# Side-chain preferences of a minibinder against an HTH araC/xylS-type domain-containing protein

The target was an HTH araC/xylS-type domain-containing protein.

Target sequence: MPASPDLDLDAHSPAEPVDDPLQDPALLRRLLRAKDHMDAASHEAWPVERLAGISGVSTAHFARCFKRAFGVPPHRYLLTRRIEQATTLLRDTELTITEIAFATGWESLGTFGRTFRDVTGRSPSAMRVEARANGSQLARVPACILKAAQRPDLTTAVLEKRRRKAKGTFRQPTEEMSR

Starting minibinder sequence: MLEELRRRLAKVRRLMRILREFGRKNATAAHKEVVRKGGKYFDREEKILEDMIREEEKDERRKTGQ

A model of the two together, with the target as the first chain:
């Protein structure tokens, strides 16, 4: 995933507030389209350049507008979808942890395992054991509800981690997805 | 754009009704936790869409003089 900075912000036209999707319905529609593409294929690489192409805006504009519209940056959004889908596969299939990592778009098992634990508080194999122990208790839960319940909320955690970084640097370079 | 946002909001609200109906029929601790987490997610989605619709309705009123 590209980690980094493609374009500077453009100068504003006085006639159009181009940086606020809530005041530009055409921009909002294009951002929704980009979000729908990630929803449909979260296992694919979604560098900000690809997403910006769908939306017709610069890469710097896209990330800011996406966060303004949806409350999270695009790389965080994609992460929530990948973790949700990995959790679903851990519960519903006999795929190995390695197969799940690659099926949900991770390029390395080590990065998958660390990130899954950091976000969910459990390793993938521990999550599988817990999901199977709870299987009959979760019987007949509609899939849409299970998926919603299993999406991590990264908006608050990102803000809290930024405050905690005043003590030191914390990075996961191979996991700057969707950037 | 309003039609698209209203369609998305209607879907979220339909899912919220399914979740509430499931929660009324099912009382296990595991079911209650799923309902709580799913409810939190859908509440947030509903709020985002409601805010978007509110701003879009303001913009349409200014354009149409209504």
């Amino acid at each position: 995933m590209p980690a980094s900075p493609d374009l500077d912000l453009d100068a504003h036209s006085p006639a159009e507030p181009v940086d606020d999707p809530l005041q530009d319905p055409a921009l909002l529609r294009r951002l929704l389209r980009a979000k729908d593409h990630m929803d449909a294929a979260s296992h694919e690489a979604w560098p900000v350049e690809r997403l910006a192409g769908i939306s017709g805006v610069s890469t710097a504009h896209f990330a800011r507008c996406f966060k303004r519209a949806f409350g999270v940056p695009p790389h965080r959004y994609l992460l929530t979808r990948r973790i949700e889908q990995a959790t679903t596969l851990l519960r519903d299939t006999e795929l190995t942890i390695t197969e799940i990592a690659f099926a949900t778009g991770w390029e390395s098992l080590g990065t998958f395992g660390r990130t899954f634990r950091d976000v969910t508080g459990r390793s993938p194999s521990a999550m599988r054991v817990e999901a199977r122990a709870n299987g009959s208790q979760l019987a007949r839960v509609p899939a849409c509800i299970l998926k919603a319940a299993q999406r991590p909320d990264l908006t608050t955690a990102v803000l809290e981690k930024r405050r905690r970084k005043a003590k030191g640097t914390f990075r996961q370079p191979t996991e700057e997805m969707s950037r | 754009m309003l039609e698209e946002l209203r369609r998305r909001l209607a879907k979220v609200r339909r899912l919220m009704r399914i979740l509430r109906e499931f929660g009324r029929k099912n009382a296990t601790a595991a079911h209650k936790e799923v309902v709580r987490k799913g409810g939190k997610y859908f509440d947030r989605e509903e709020k985002i869409l409601e805010d978007m619709i509110r701003e879009e309705e303001k913009d349409e009123r200014r354009k149409t003089g209504q």

All structures and binding effects described here were predicted by computation, and none was measured.

## 1. Mutant E55V

The swap E55V, in helix 2 of the binder, improved the modelled interface. The starting design could not be placed reliably on the target, whereas the mutant settled with V55 against target L22, P25 and L28. These side chains are nonpolar, so a compact valine probably suited them better than a glutamate, whose charge is costly to bury. The mutant became the parent sequence, the best design so far and the basis for the next comparison.

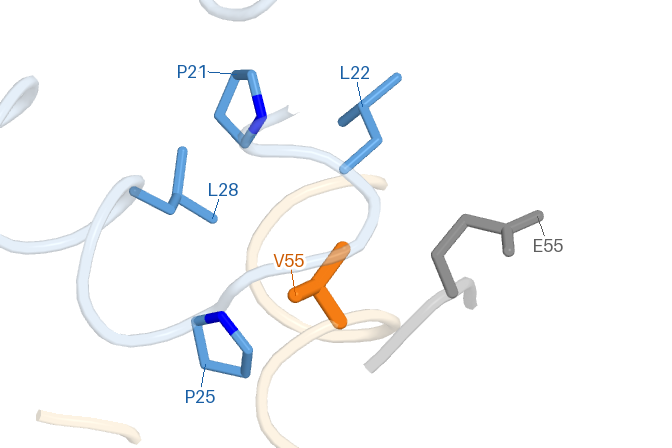
Binder swap E55V, with the old side chain in gray, the new one in orange, and target P21, L22, P25 and L28 in blue. Throughout, dashed lines are the polar contacts of just the one model drawn; only those that persist from model to model count as bonds in the text.

## 2. Mutant G38A/K40H

Made together in helix 2, G38A and K40H were favored by the calculation. Binder G38 had only grazed target A148 and A149, while A38 rested against both. At binder position 40, a salt bridge with target D153 became a hydrogen bond, and elsewhere binder T28 gained a hydrogen bond to target Q137. Alanine may have filled a small gap and steadied the helix, but neither swap was tested alone. Both were carried forward.

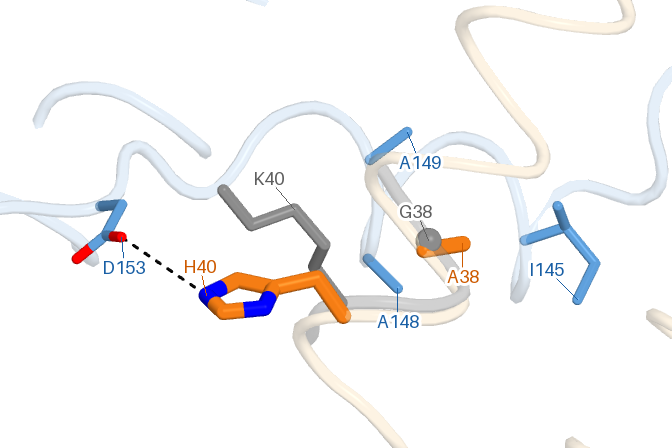
Binder swaps G38A and K40H beside target I145, A148, A149 and D153.

## 3. Mutant H40N/M52Y

Predicted affinity was lower with the helix 2 swaps H40N and M52Y. Binder N40 did not maintain the histidine's hydrogen bond to target D153. Binder M52 had lain against target L28 and F70, but Y52 kept only L28, and the bond from binder T28 to target Q137 also disappeared. Any of these losses could have contributed, and the parent sequence was retained.

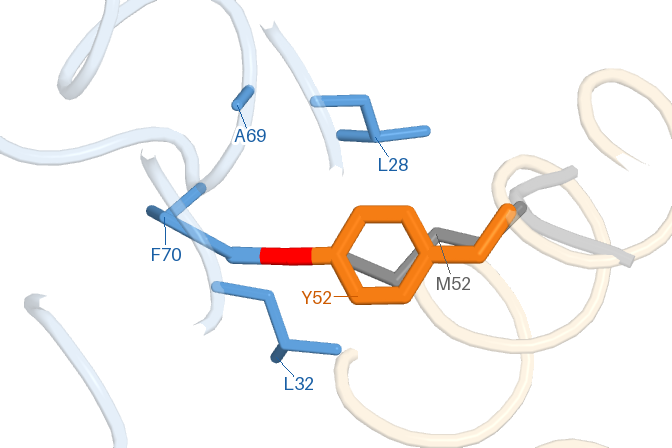
Binder swap M52Y with target L28, L32, A69 and F70.

## 4. Mutant V34R

With V34R in helix 2, the modelled interface deteriorated sharply. Binder V34 had packed against target A149, whereas the mutant had no dependable binding arrangement at all. A long, charged arginine was probably hard to accommodate on this nonpolar surface. The swap was discarded.

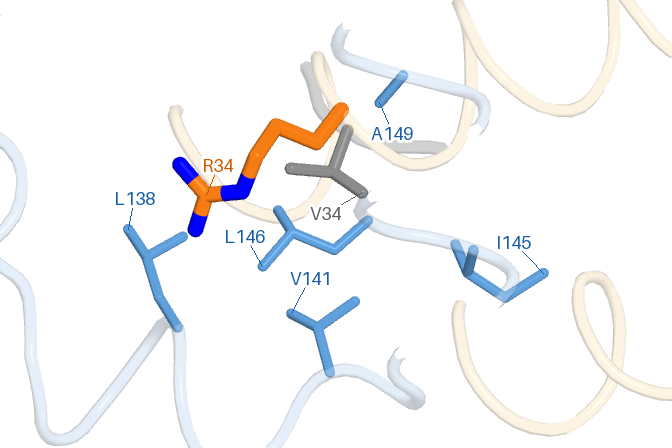
Binder swap V34R, superimposed on the parent's pose, with target L138, V141, I145, L146 and A149.

## 5. Mutant M52T/V55Y

The helix 2 pair M52T and V55Y was strongly disfavored by the calculation. In the parent, binder M52 and V55 together covered target L22, P25, L28 and F70, but the mutant could not be positioned with confidence. Threonine may have been too short and polar, or tyrosine too bulky, although their effects could not be separated. Neither was kept.

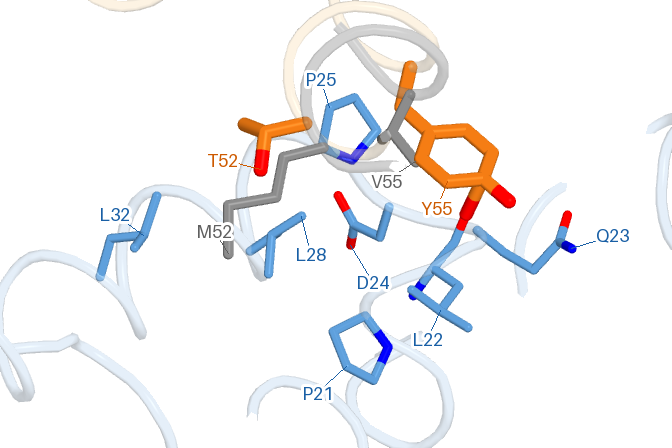
Binder swaps M52T and V55Y near target P21, L22, Q23, D24, P25, L28 and L32.

## 6. Mutant D51S

D51S, also in helix 2, left predicted affinity essentially unchanged. Binder D51 had merely brushed target L22, and serine made no lasting contact, which suggested that the position contributed little. The parent sequence stayed as it was.

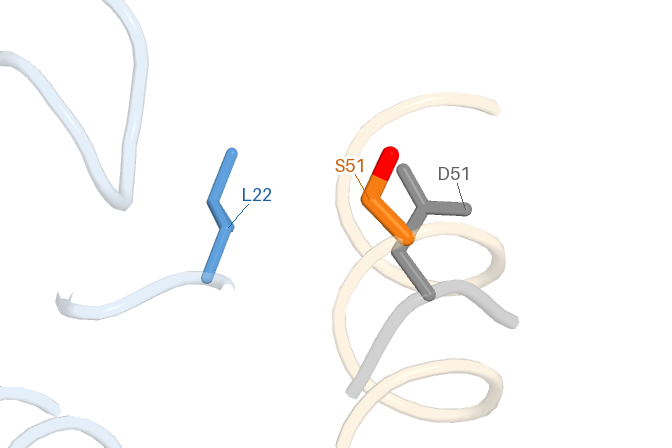
Binder swap D51S and target L22.

## 7. Mutant F22W/A38W

Combining F22W in helix 1 with A38W in helix 2 gave far lower predicted affinity. Binder F22 had rested on target V141 and P142, and binder A38 on target A148 and A149. With both tryptophans present, no reliable complex emerged. Crowding was a plausible cause, though it could have arisen at either site, and both swaps were dropped.

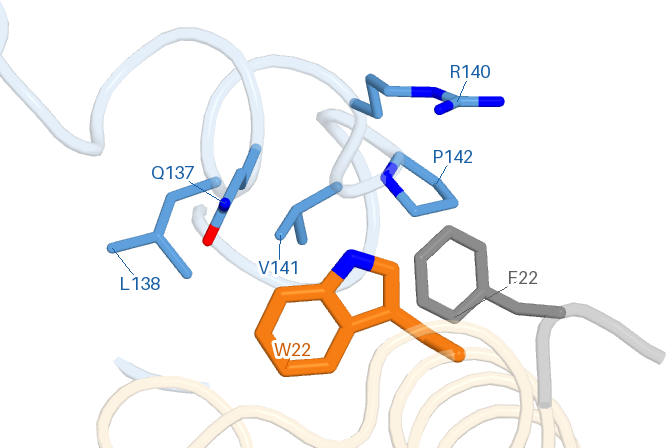
Binder swap F22W alongside target Q137, L138, R140, V141 and P142.

## 8. Mutant L19F

The calculation disfavored L19F in helix 1. Leucine and phenylalanine both contacted target I145, so the differences lay elsewhere. Binder V34 gained contact with target L138, while binder A38 lost target A148 and binder T28 lost its hydrogen bond to target Q137. The larger ring may have shifted the way the helices sat on the target. Leucine was retained.

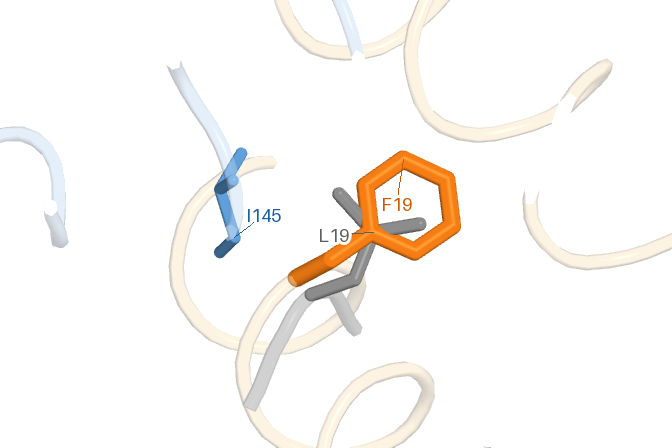
Binder swap L19F next to target I145.

## 9. Mutant M52Y

When M52Y was made alone in helix 2, the modelled interface deteriorated. Here tyrosine preserved the methionine's contacts with target L28 and F70, reached target L32, and hydrogen-bonded to the backbone of target A69. However, binder R8 lost its packing against target L32, as did binder I48 against target F70. The ring appeared to gain its contacts at the expense of other binder residues, and the parent sequence kept methionine.

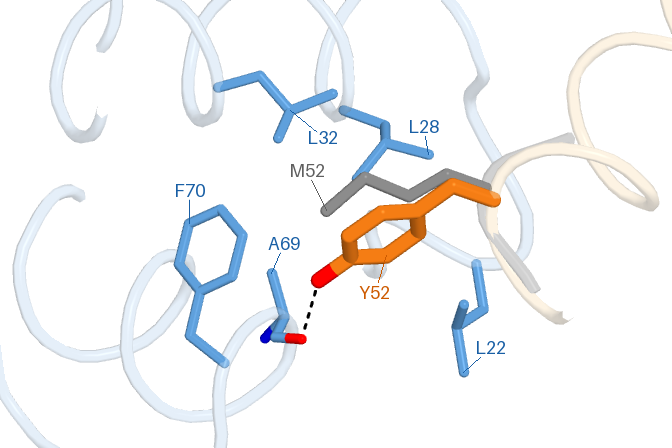
Binder swap M52Y among target L22, L28, L32, A69 and F70.

## 10. Mutant M52Y/E56Y

M52Y together with E56Y, one turn further along helix 2, gave about the same predicted affinity as the parent sequence. Binder Y56 exchanged the glutamate's salt bridge with target R29 for packing against target P25, L28 and R29, plus hydrogen bonds to the backbone of P25 and R29. Binder Y52 made the contacts seen in the single mutant and added target L22. The packing of binder R8 and I48 was lost again, along with the hydrogen bond from binder T28. E56Y thus seemed to offset the cost of M52Y, but the pair was not adopted.

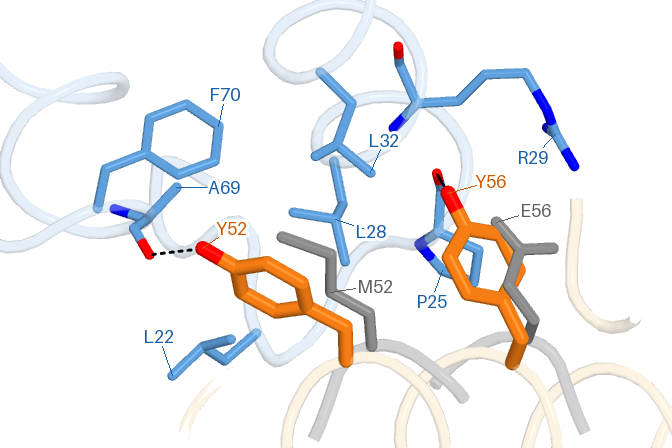
Binder swaps M52Y and E56Y with target L22, P25, L28, R29, L32, A69 and F70.

## 11. Mutant V34I/Y41I

The helix 2 swaps V34I and Y41I produced higher predicted affinity. Binder I34 kept the valine's contact with target A149 and extended to target V141. Binder I41 still lay against target R151, but lacked the tyrosine's hydrogen bond to it and its contact with target A148. Meanwhile, binder E45 formed a salt bridge with target R151. The added nonpolar reach, the new charge pair or both may have outweighed the losses. The two swaps entered the parent sequence together.

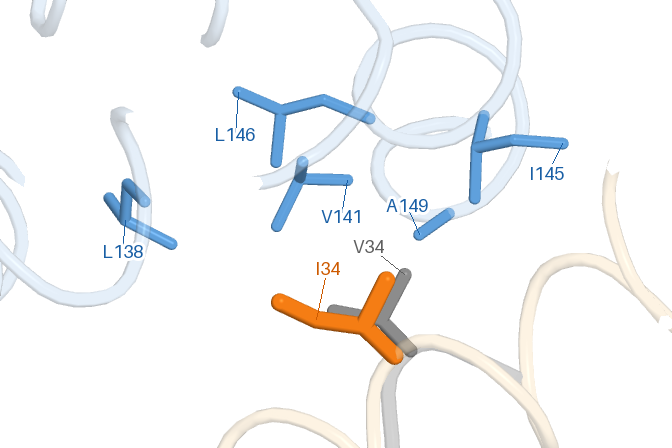
Binder swap V34I beside target L138, V141, I145, L146 and A149.

## 12. Mutant R44G

The calculation was largely indifferent to R44G in helix 2. Glycine removed the arginine's hydrogen bond to the backbone of target F70, and binder M1 lost contact with target L32. These interactions were apparently dispensable, but the swap offered no advantage and was not kept.

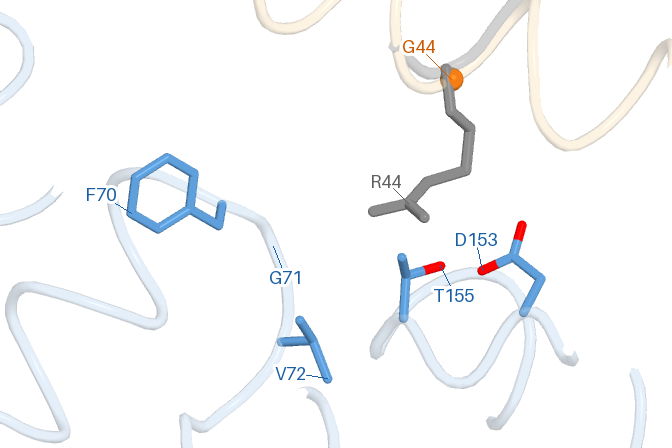
Binder swap R44G near target F70, G71, V72, D153 and T155.

## 13. Mutant L15H

L15H, in helix 1, improved the modelled interface. Histidine lay against target C144 just as leucine had, so its own contacts did not explain the result. New packing of binder I18 against target C144, and of binder A38 against target I145, suggested a closer fit nearby. H15 was carried forward.

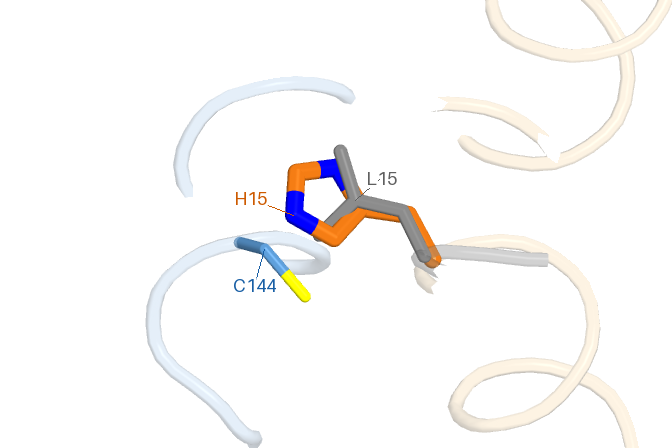
Binder swap L15H and target C144.

## 14. Mutant F22D/H31K

F22D in helix 1 and H31K in helix 2 were jointly disfavored by the calculation. Binder F22 had covered target V141, P142 and I145, of which aspartate retained only P142. Binder K31 did not replace the histidine's hydrogen bond to the backbone of target Q137. Binder R8 and I34 also parted from target L32 and V141, respectively. A charge on the nonpolar patch was probably costly, though the lost hydrogen bond may also have mattered. The parent sequence was unchanged.

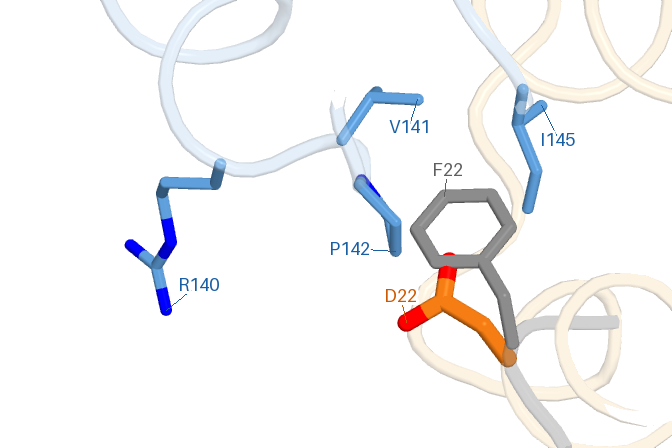
Binder swap F22D with target R140, V141, P142 and I145.

## 15. Mutant A30L

With A30L, near the start of helix 2, predicted affinity was higher. Alanine had scarcely reached target Q137, whereas leucine packed against target N134, Q137 and L138. Binder T28, H31 and A38 gained packing against target Q137, R140 and A148, respectively. The longer side chain probably filled unused space and helped seat this end of the helix. It joined the parent sequence.

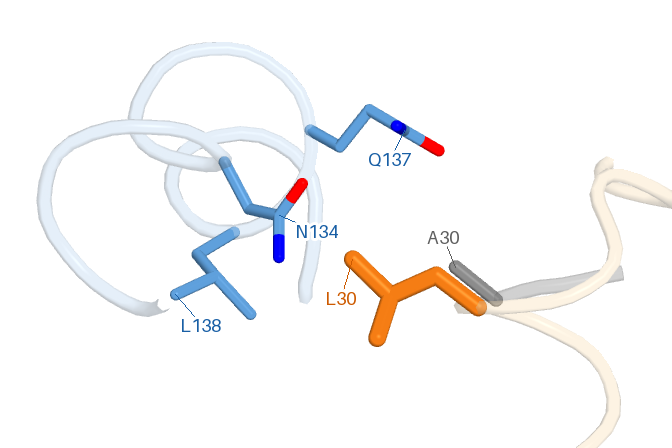
Binder swap A30L alongside target N134, Q137 and L138.

## 16. Mutant H15Y/D59P

H15Y in helix 1, paired with D59P in helix 2, made no appreciable difference to predicted affinity. Tyrosine preserved the contact with target C144, while proline gave up the aspartate's packing against target P25 and its salt bridge with target R29. Proline usually disrupts helices, but it may have been tolerated this near the end of the chain, or offset by the tyrosine. Neither swap was adopted.

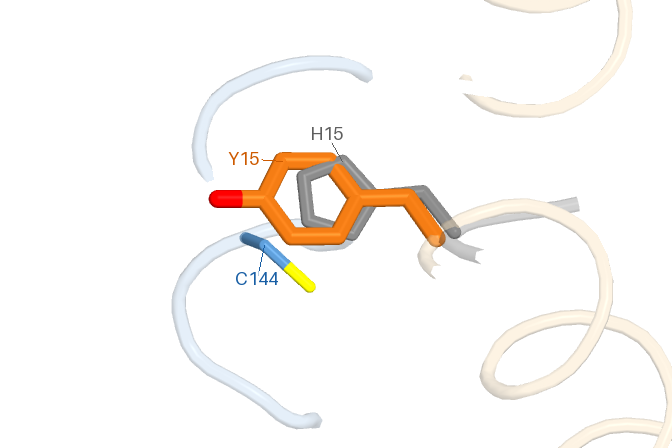
Binder swap H15Y next to target C144.

## The resulting design and the target's preferences

The best design overall was mutant 15, which carried L15H, A30L, V34I, G38A, K40H, Y41I and E55V. The calculation strongly favored it over the starting design, and its interface was predicted with confidence.

Final minibinder sequence: MLEELRRRLAKVRRHMRILREFGRKNATALHKEIVRKAGHIFDREEKILEDMIRVEEKDERRKTGQ

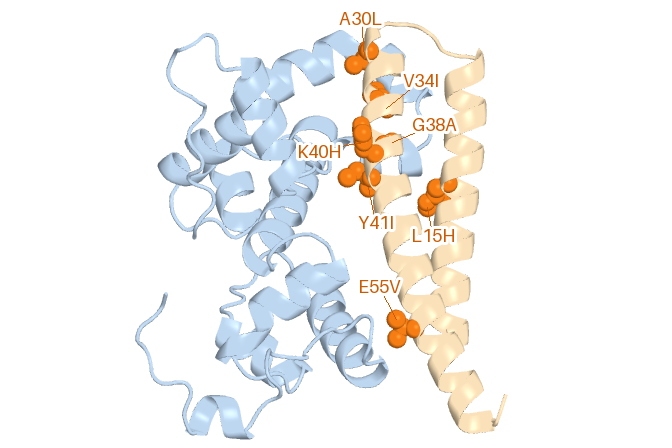
The whole final complex, with the target in pale blue, the binder in pale orange, and side chains that differ from the start as orange spheres.

The predictions favored a binder that covered two largely nonpolar target patches with side chains of matching size. On the first, formed by target L22, P25, L28 and F70, they favored a compact valine at binder position 55 and a flexible methionine at 52, accompanied by binder I48. On the second, between target N134 and A149, the favored binder combination was leucine at 19 and 30, phenylalanine at 22, isoleucine at 34 and a small alanine at 38. Histidine was preferred to leucine at binder position 15, opposite target C144.

Polar contacts surrounded these patches in the final model. Binder T28 and H31 hydrogen-bonded to target Q137, and binder E45 paired with target R151, against which binder I41 packed. Binder R8 paired with target D36, and binder E56 and D59 with target R29. Binder positions 44 and 51 tolerated smaller side chains, and binder H40 was not among the final contacts.

The predictions argued against placing a charge opposite the nonpolar patches, as at binder positions 34 and 55 and possibly 22. They also argued against an aromatic ring as a lone swap at 19 or 52, where it cost contacts elsewhere. Tryptophans at 22 and 38, and threonine at 52 with tyrosine at 55, were strongly disfavored, although that evidence came only from paired swaps.